Designing a nanobody against a tail assembly chaperone

The site on this tail assembly chaperone posed a problem of shape and polarity. It was mostly helical and rich in methionine, whose flexible, oily side chain offers no strong hydrogen bonds to steer a partner. Acidic residues and loops lay alongside, so a binder had to cover the hydrophobic surface without leaving polar groups stranded. All structures and binding effects here were computed, and would need experiments to confirm them.

Target sequence: MAAKNDDLRVGYDIVFADGATRKIKPLTIRQLRSFMKVMDKMQDLDTEDTTQSMSDEDIDNMVEAAAIALSKVDKELSEDSDALEDALDLRCFGALMAASMGNDPNLDQ

Starting nanobody: QVQLQESGGGLVQPGGSLRLSCAASGSKYPPFMTGWYRQPPGKQREWVATIFRGGLSDYADSVKGRFAISRDNAKNTVYLQMNDLKPEDTAVYYCNAFVGVEYSWGQGTQVTVSS

The two are predicted to dock like this:
């Protein structure tokens, strides 16, 4: 009963752009501290400029957030930013973010 | 805090078009990332499209070329323009969004493509 719900909420399998599947679990408190700082940076980018261009800083923040989320799952990838950029696309990044916050990226809980 | 409301669903014939809206409220800042997902009858929810601040977007292969995601920051609303609709596009469509560390889903809007 409770154990089956805990198992279903522990982690989610996400297929990355490099073709590998990784099980992503909700962030630990240690990860969350760093993750929140990155999220604040993404939210604090200059909103006066509503231009459509994505900056290198936006990409760097995405990669940093992904590295934090992967630090307990795939340490080698999390420490190689070039490989991580090749492993990310918007689909898997969105799924990674959802799973990191404890949400099923494909199903309502 | 942030609340999302989908609208624009309905019944449409194959080949038709619909525009879905995802309006965000309850937050001072617009979401930095908004996604559309859909849950076909009897199937798992699946990703459809995502838009990041600055306009970067991507789509599931099954909808690429037919669907377009866009945003209107002044209205704090993200749109999904769906063209050349097919029976397999029938689903409840959900949006989600990230505002800072807040992550929210809307309640969904039904799209039915049927003759």
């Amino acid at each position: 009963m409770a154990a089956k719900n805990d198992d279903l909420r522990v982690g989610y399998d996400i297929v990355f752009a490099d073709g590998a599947t990784r099980k992503i679990k909700p962030l630990t408190i240690r990860q969350l501290r760093s993750f929140m700082k990155v999220m604040d940076k993404m939210q604090d980018l200059d909103t006066e400029d509503t231009t459509q261009s994505m900056s290198d800083e936006d990409i760097d923040n995405m990669v940093e957030a992904a590295a934090i989320a992967l630090s307990k799952v795939d340490k080698e990838l999390s420490e190689d930013s070039d490989a991580l950029e090749d492993a990310l696309d918007l689909r898997c990044f969105g799924a990674l973010m959802a799973a990191s916050m404890g949400n099923d990226p494909n199903l309502d809980q | 805090q942030v609340q999302l409301q989908e609208s624009g669903g309905g019944l449409v014939q194959p080949g038709g078009s619909l525009r879905l809206s995802c309006a965000a409220s309850g937050s001072k800042y617009p979401p930095f990332m908004t996604g559309w997902y859909r849950q076909p009858p009897g199937k798992q929810r699946e990703w459809v499209a995502t838009i990041f601040r600055g306009g970067l977007s991507d789509y599931a292969d099954s909808v690429k070329g037919r669907f377009a995601i866009s945003r209107d920051n002044a209205k704090n609303t993200v749109y999904l323009q769906m063209n050349d609709l097919k029976p397999e596009d029938t689903a409840v469509y959900y949006c989600n969004a990230f505002v800072g560390v807040e992550y929210s889903w809307g309640q969904g809007t039904q799209v039915t493509v049927s003759s």

Numbering runs sequentially along each chain, not by an antibody scheme. At the start, the binder's CDR1 placed F32 against target M39, M42 and M97. CDR2 covered target M54 and L90 and their neighbours, while CDR3 reached across to target A98 and N103. Every change was made in the binder, on the running best.

Trial 1. L56->Q and S57->R in CDR2, with G100->V in CDR3, came out far behind the starting design in the prediction. L56 had rested on target M54 and L90, S57 had grazed L90, and the backbone of G100 had hydrogen-bonded to target Q43. The variant had no reliable pose. A more polar CDR2 or a branched residue replacing the flexible glycine could have been responsible.

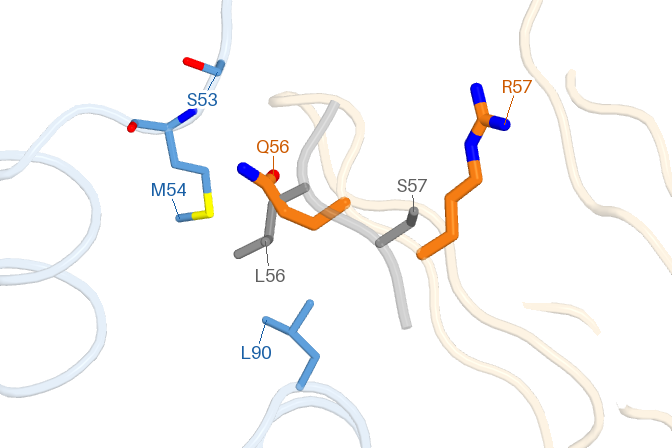
L56->Q and S57->R near target S53, M54 and L90, with old side chains gray, new ones orange and target residues blue. The close-ups each come from a single predicted structure, whose polar contacts are dashed; only those that persist from model to model count as bonds in the text.

Trial 2. Y103->F in CDR3 was expected to give a stronger binder and became the running best. The ring still lay against target A98 and N103, so removing the hydroxyl may have spared a polar group an unrewarding environment. Elsewhere, binder W105 gained a hydrogen bond to the backbone of target D104, and binder R53 lost its packing against target M42.

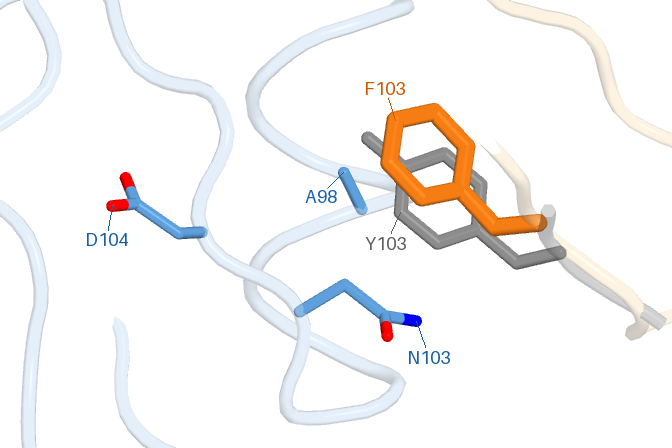
Y103->F beside target A98, N103 and D104.

Trial 3. With P30->T in CDR1 and R53->S in CDR2, the design fell far behind in the prediction. The backbone of P30 had bonded to target Q43, while R53 had bonded to the backbone of target L45 and leaned on L45 and D46. No dependable complex emerged. Serine may have been too short to reach that loop, though neither change was isolated.

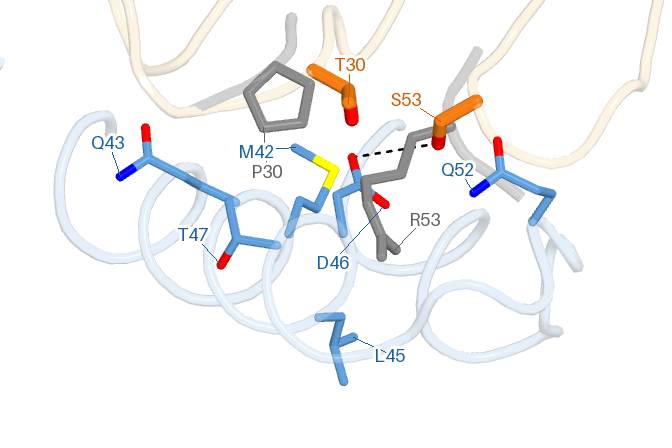
R53->S and P30->T near target Q43, L45 and D46.

Trial 4. V101->F in CDR3 was expected to make a much weaker binder. Valine had nestled among target M36, M39 and M101, whereas the phenylalanine variant could not be placed with confidence. Both residues are hydrophobic, so the likely trouble was size: even pliable methionines may not make room for a ring.

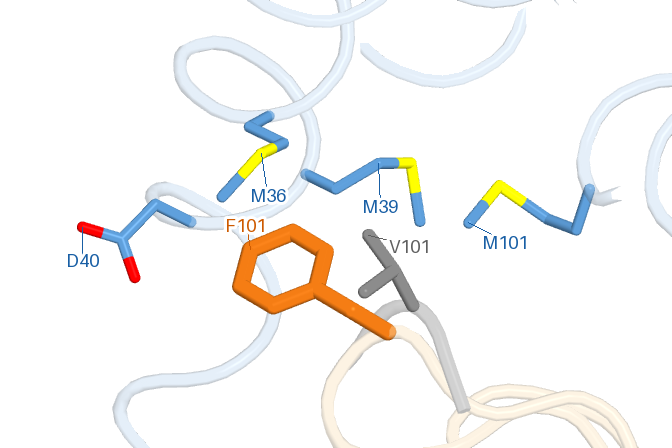
V101->F among target M36, M39 and M101.

Trial 5. R53->K and G54->S in CDR2 came out far ahead in the prediction, and both were carried forward. Lysine kept arginine's hydrogen bond to the backbone of target L45, added one to the backbone of Q43, and packed against T47. Glycine had made a backbone bond with target S53; serine instead lay against target M54 and bonded to target D58 through backbone and side chain. Binder F32 and M33 gained contact with target M97, although binder F52 and L56 lost some methionine packing. The new polar anchors plausibly outweighed that loss, but the credit belonged to the pair.

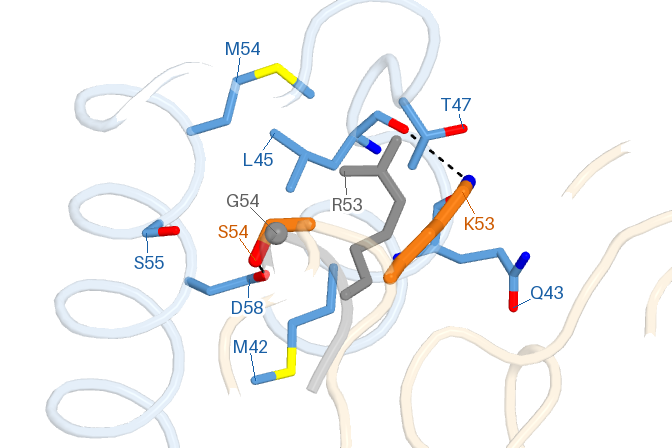
R53->K and G54->S with target Q43, L45, T47, M54 and D58.

Trial 6. Binder D58->Q in CDR2 finished about level in the prediction and was not kept. Glutamine preserved aspartate's packing against target L90 and, being able to donate a hydrogen bond, also engaged its backbone. Binder V101 gained contact with target M39, while binder W47 lost L90. The extra bond brought no evident net benefit.

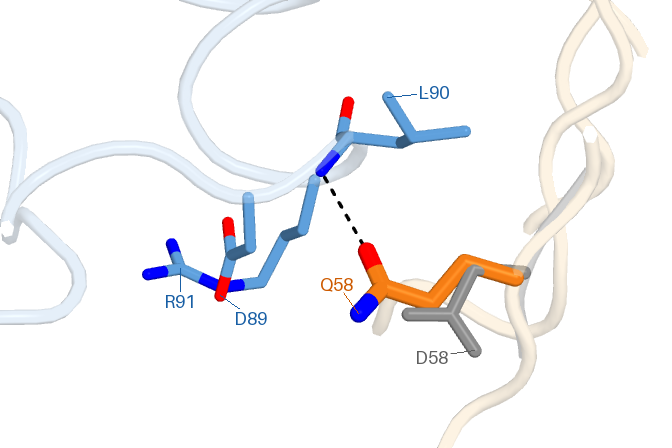
Binder D58->Q beside target D89, L90 and R91.

Trial 7. A weaker binder was expected from F32->M in CDR1 and L56->W in CDR2. Methionine retained the ring's contacts with target M39, M42 and Q43 but lost M97. Where leucine had touched target I59, tryptophan spread onto D58, M62 and L90 as well, and binder S54 lost its backbone bond to target D58. Broader coverage by tryptophan may not have repaid those losses.

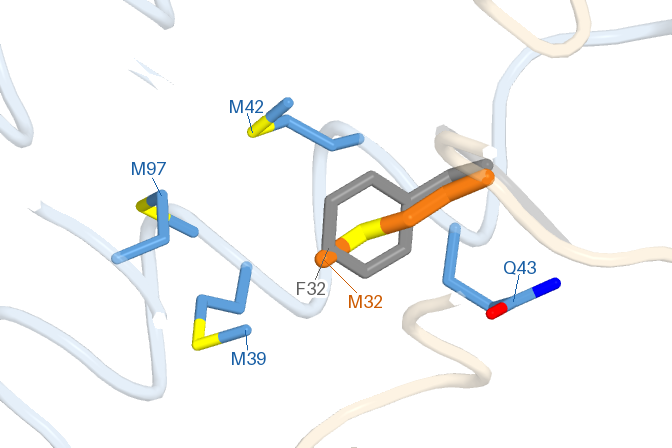
F32->M against target M39, M42, Q43 and M97.

Trial 8. F32->P in CDR1, with F52->I and S57->D in CDR2, landed far behind in the prediction. F32 had covered the target's methionine patch, F52 had met target D58, L90 and F93, and S57 had only brushed L90. With no trustworthy pose, the cause stayed open. Proline could hardly fill the space of a phenyl ring, and the aspartate added negative charge to a loop facing an acidic region.

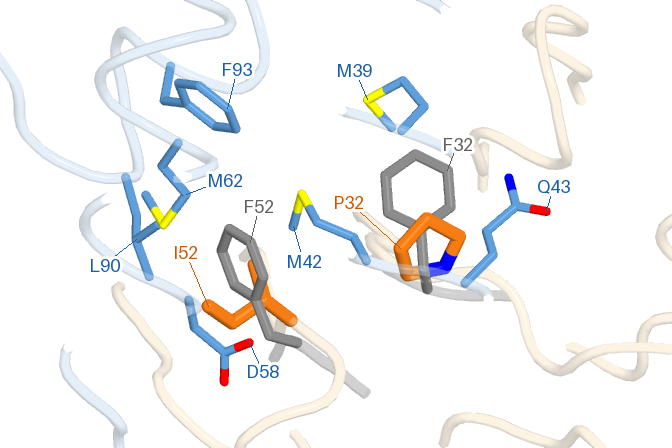
F52->I and F32->P near target M39, M42, D58, L90 and F93.

Trial 9. G100->R and V101->I in CDR3 left the expected binding strength essentially unchanged, so the running best stood. Arginine kept glycine's backbone bond to target Q43, packed against that residue, and formed salt bridges with target D40 and D44. Isoleucine touched target M36, as valine had. Salt bridges often gain little once the cost of shedding water is paid, which may have applied here. Glycine was evidently not essential.

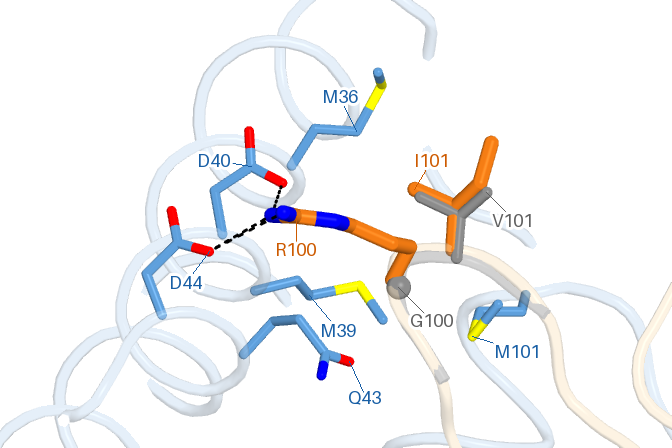
G100->R and V101->I near target M36, D40, Q43 and D44.

Trial 10. Y29->F in CDR1, with F52->W and L56->M in CDR2, was expected to bind far more weakly. Y29 had scarcely reached target Q43, F52 had sat against target D58, L90 and F93, and L56 against I59. The modelling settled on no convincing arrangement. Crowding by tryptophan was a plausible cause, but could not be separated from the other changes.

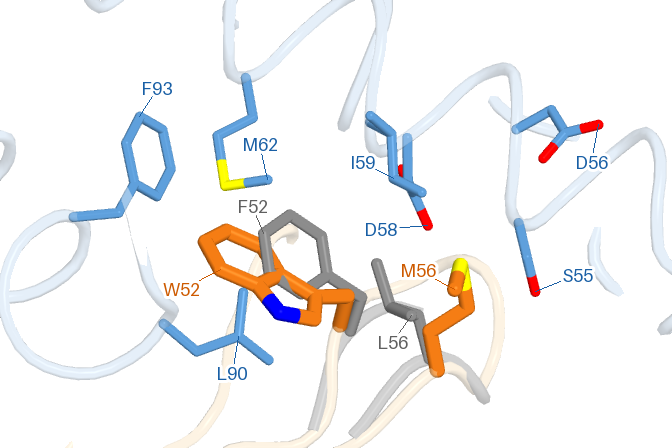
F52->W and L56->M laid onto the earlier design's pose, near target D58, I59, M62, L90 and F93.

Trial 11. The prediction put F32->S in CDR1, with F98->L and G100->L in CDR3, far behind. Both phenylalanines had pressed on target M39 and M97, and G100 had supplied its backbone bond to target Q43. The variant's placement was too uncertain to read contacts from. Since aromatic rings pack well against methionine, removing both may have hollowed out the interface.

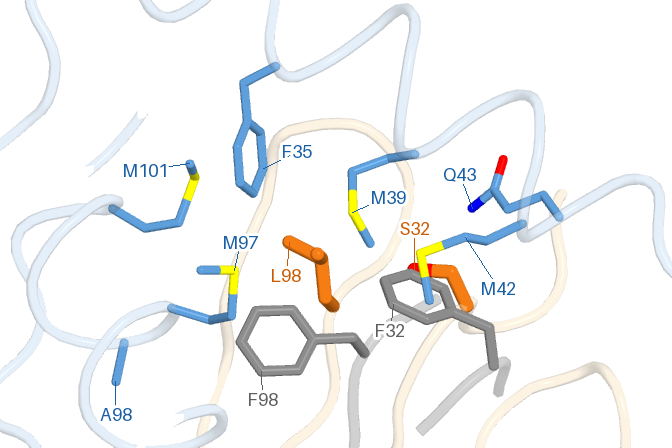
F98->L and F32->S near target M39, M42, M97 and A98.

Trial 12. Y29->M in CDR1, with F52->L and binder D58->Q in CDR2, came out ahead in the prediction and became the running best. Methionine packed against target Q43, which tyrosine had only skimmed. Leucine held target D58 and L90 but gave up F93, and glutamine again bonded to the backbone of target L90. Binder M33, K53 and S54 gained packing on target G94, L45 and D58 respectively, suggesting a closer fit. Because D58->Q alone had made little difference, the gain probably needed at least one of its companions.

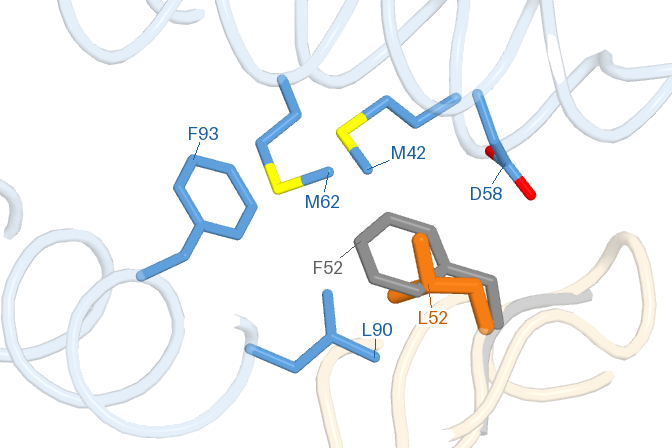
F52->L among target M42, D58, M62, L90 and F93.

Trial 13. F32->Y in CDR1 came out neither ahead nor behind in the prediction and was not adopted. Tyrosine made the same contacts with target M39, M42, Q43 and M97. The ring appeared to do the work, and its hydroxyl was accommodated without finding a bonding partner on the target.

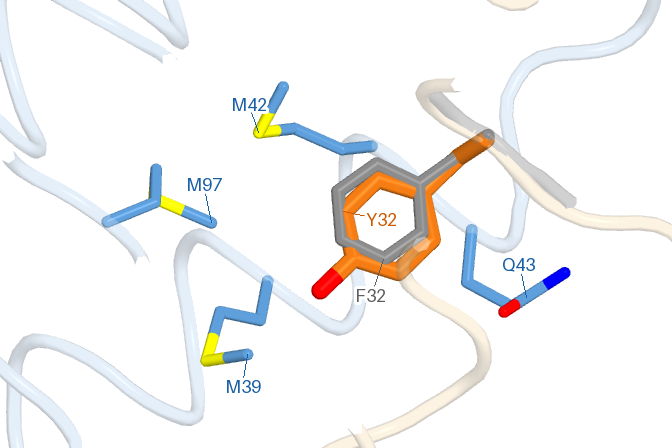
F32->Y against target M39, M42, Q43 and M97.

Trial 14. L56->E in CDR2, with F98->Y and F103->L in CDR3, gave what was expected to be a far weaker binder. Glutamate lost leucine's hold on target I59, and L103 barely reached target A98, where phenylalanine had covered both A98 and N103. Y98 stayed on target M97 and exchanged packing on A98 for hydrogen bonds to the backbones of G94 and A98. Binder M33 also lost target G94 and M97. The new bonds, and added packing by binder V101, apparently failed to compensate.

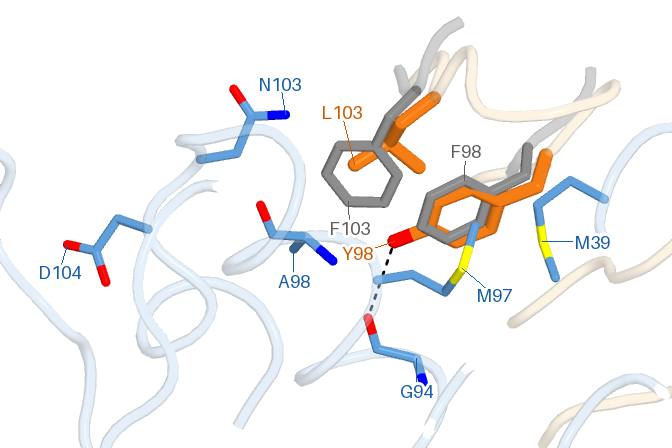
F98->Y and F103->L near target G94, M97, A98 and N103.

Trial 15. S54->D in CDR2 dropped the design far behind in the prediction. Serine had packed against target M54 and D58 and donated hydrogen bonds to the latter. Aspartate lost these interactions and put a negative charge next to that same target carboxylate. Repulsion in place of hydrogen bonding was the natural explanation, and neighbouring binder L56 also came away from target I59.

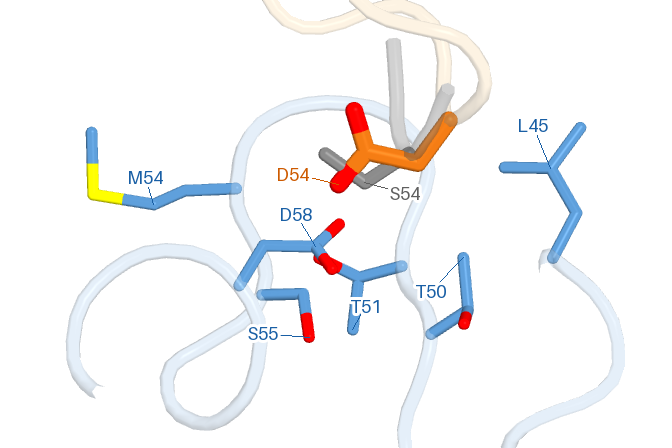
S54->D beside target M54, S55 and D58.

Trial 16. P30->T and M33->L in CDR1 were expected to bind about as well as the running best, and were not retained. Threonine preserved proline's backbone bond to target Q43. Leucine kept target F93 and G94 but not M97, while binder N73 gained a hydrogen bond to target T47. Threonine's tolerance here pointed to R53->S as the likelier problem in trial 3, although the background had since changed.

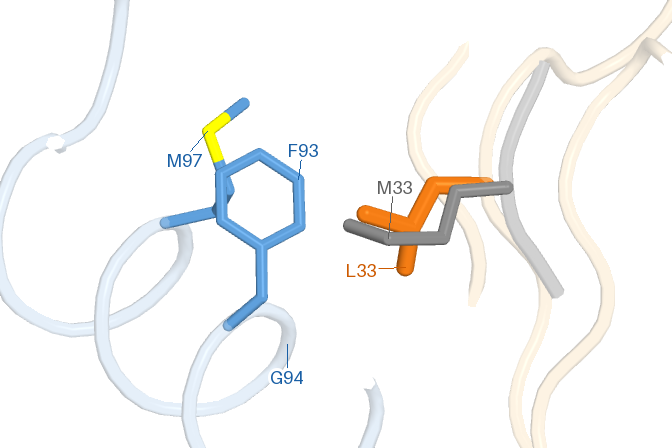
M33->L beside target F93, G94 and M97.

Trial 17. K53->N and S54->L in CDR2 trailed by a wide margin in the prediction. The shorter asparagine lost lysine's bonds to the backbones of target Q43 and L45 and merely grazed M42. Leucine packed against target Q52, M54 and D58 but lacked serine's hydrogen bonds. Binder P30 lost its bond to target Q43 too. Hydrophobic contact seemed a poor substitute for this polar network.

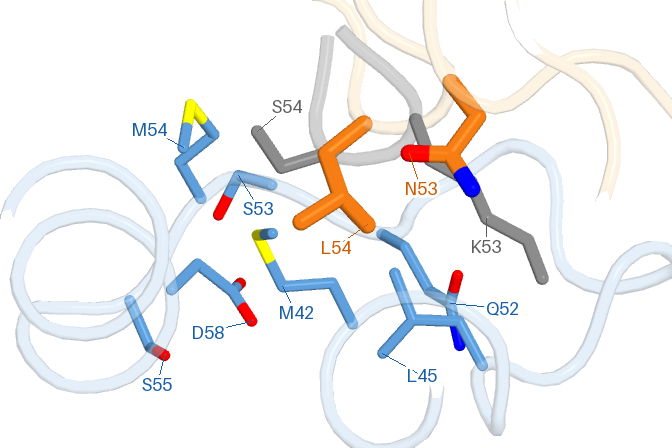
S54->L and K53->N near target M42, L45, Q52, M54 and D58.

Trial 18. Much weaker binding was expected with P30->L in CDR1 and T50->Y in CDR2. L30 lost the backbone bond to target Q43 and made only glancing contact. Tyrosine extended threonine's footprint from target L90 to R91 and G94, but binder M33 lost target G94 and M97, and binder K53 lost its bond to Q43. The ring may have displaced well-seated neighbours, though either change could have contributed.

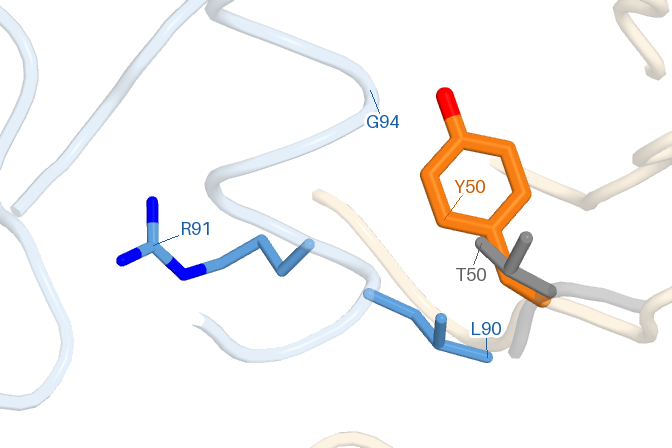
T50->Y against target L90, R91 and G94.

Trial 19. K53->P and S54->P in CDR2, with G100->D in CDR3, finished far behind in the prediction. The binder adopted a different pose, with P53 on target M42 and P54 against target L45, M54, D58 and M62. Proline cannot donate hydrogen bonds, and those made by lysine and serine disappeared. D100 lost glycine's bond to target Q43 and found no stable contact, perhaps repelled by target D40 and D44.

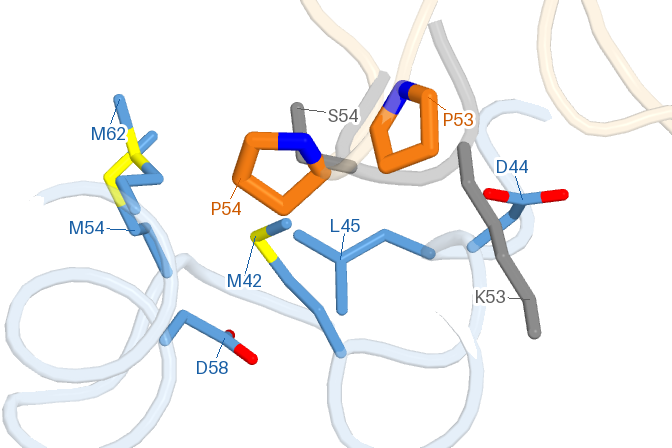
S54->P and K53->P near target M42, L45, M54 and D58, with the old binder laid onto the new pose.

The best design overall came from trial 12, and carried Y29->M, F52->L, R53->K, G54->S, D58->Q and Y103->F. It had a confidently modelled interface and was expected to be a much stronger binder than the starting nanobody.

Final nanobody: QVQLQESGGGLVQPGGSLRLSCAASGSKMPPFMTGWYRQPPGKQREWVATILKSGLSQYADSVKGRFAISRDNAKNTVYLQMNDLKPEDTAVYYCNAFVGVEFSWGQGTQVTVSS

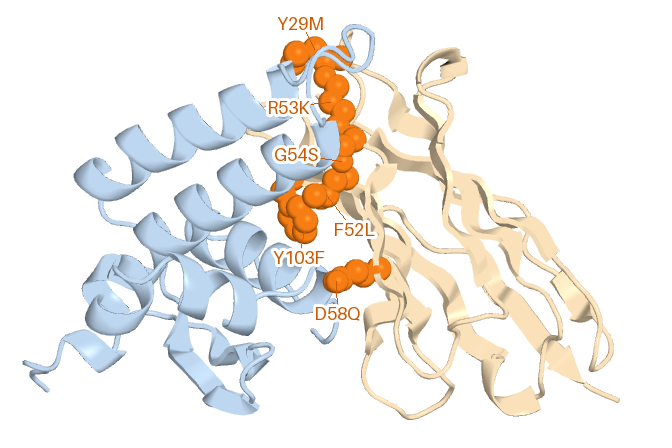
The final complex, with the target pale blue, the binder pale orange and side chains that differ from the start shown as orange spheres.

For this target, the predictions favored a hydrophobic centre held by well-placed hydrogen bonds. They favored an aromatic ring at binder position 32, over target M39, M42 and M97, supported by methionine or leucine at 33 and phenylalanine at 98 and 103. Position 101 suited a modest aliphatic side chain. The best design also had methionine at 29, threonine at 50, leucine at 52 and 56, and glutamine at 58, although evidence for several of these came only from combined changes.

The largest predicted gain came from pairing a long hydrogen-bond donor at binder 53, reaching the backbones of target Q43 and L45, with a small donor at 54, facing target D58. Favored designs also kept backbone bonds from binder 30 and 100 to target Q43. The predictions argued most directly against negative charge at binder 54 and a bulky ring at 101. With less certainty, they disfavored shortening 53, placing prolines at 53 and 54, enlarging 50 or 52, and removing the central aromatic rings. Extra hydrogen bonds or salt bridges did not by themselves ensure stronger predicted binding.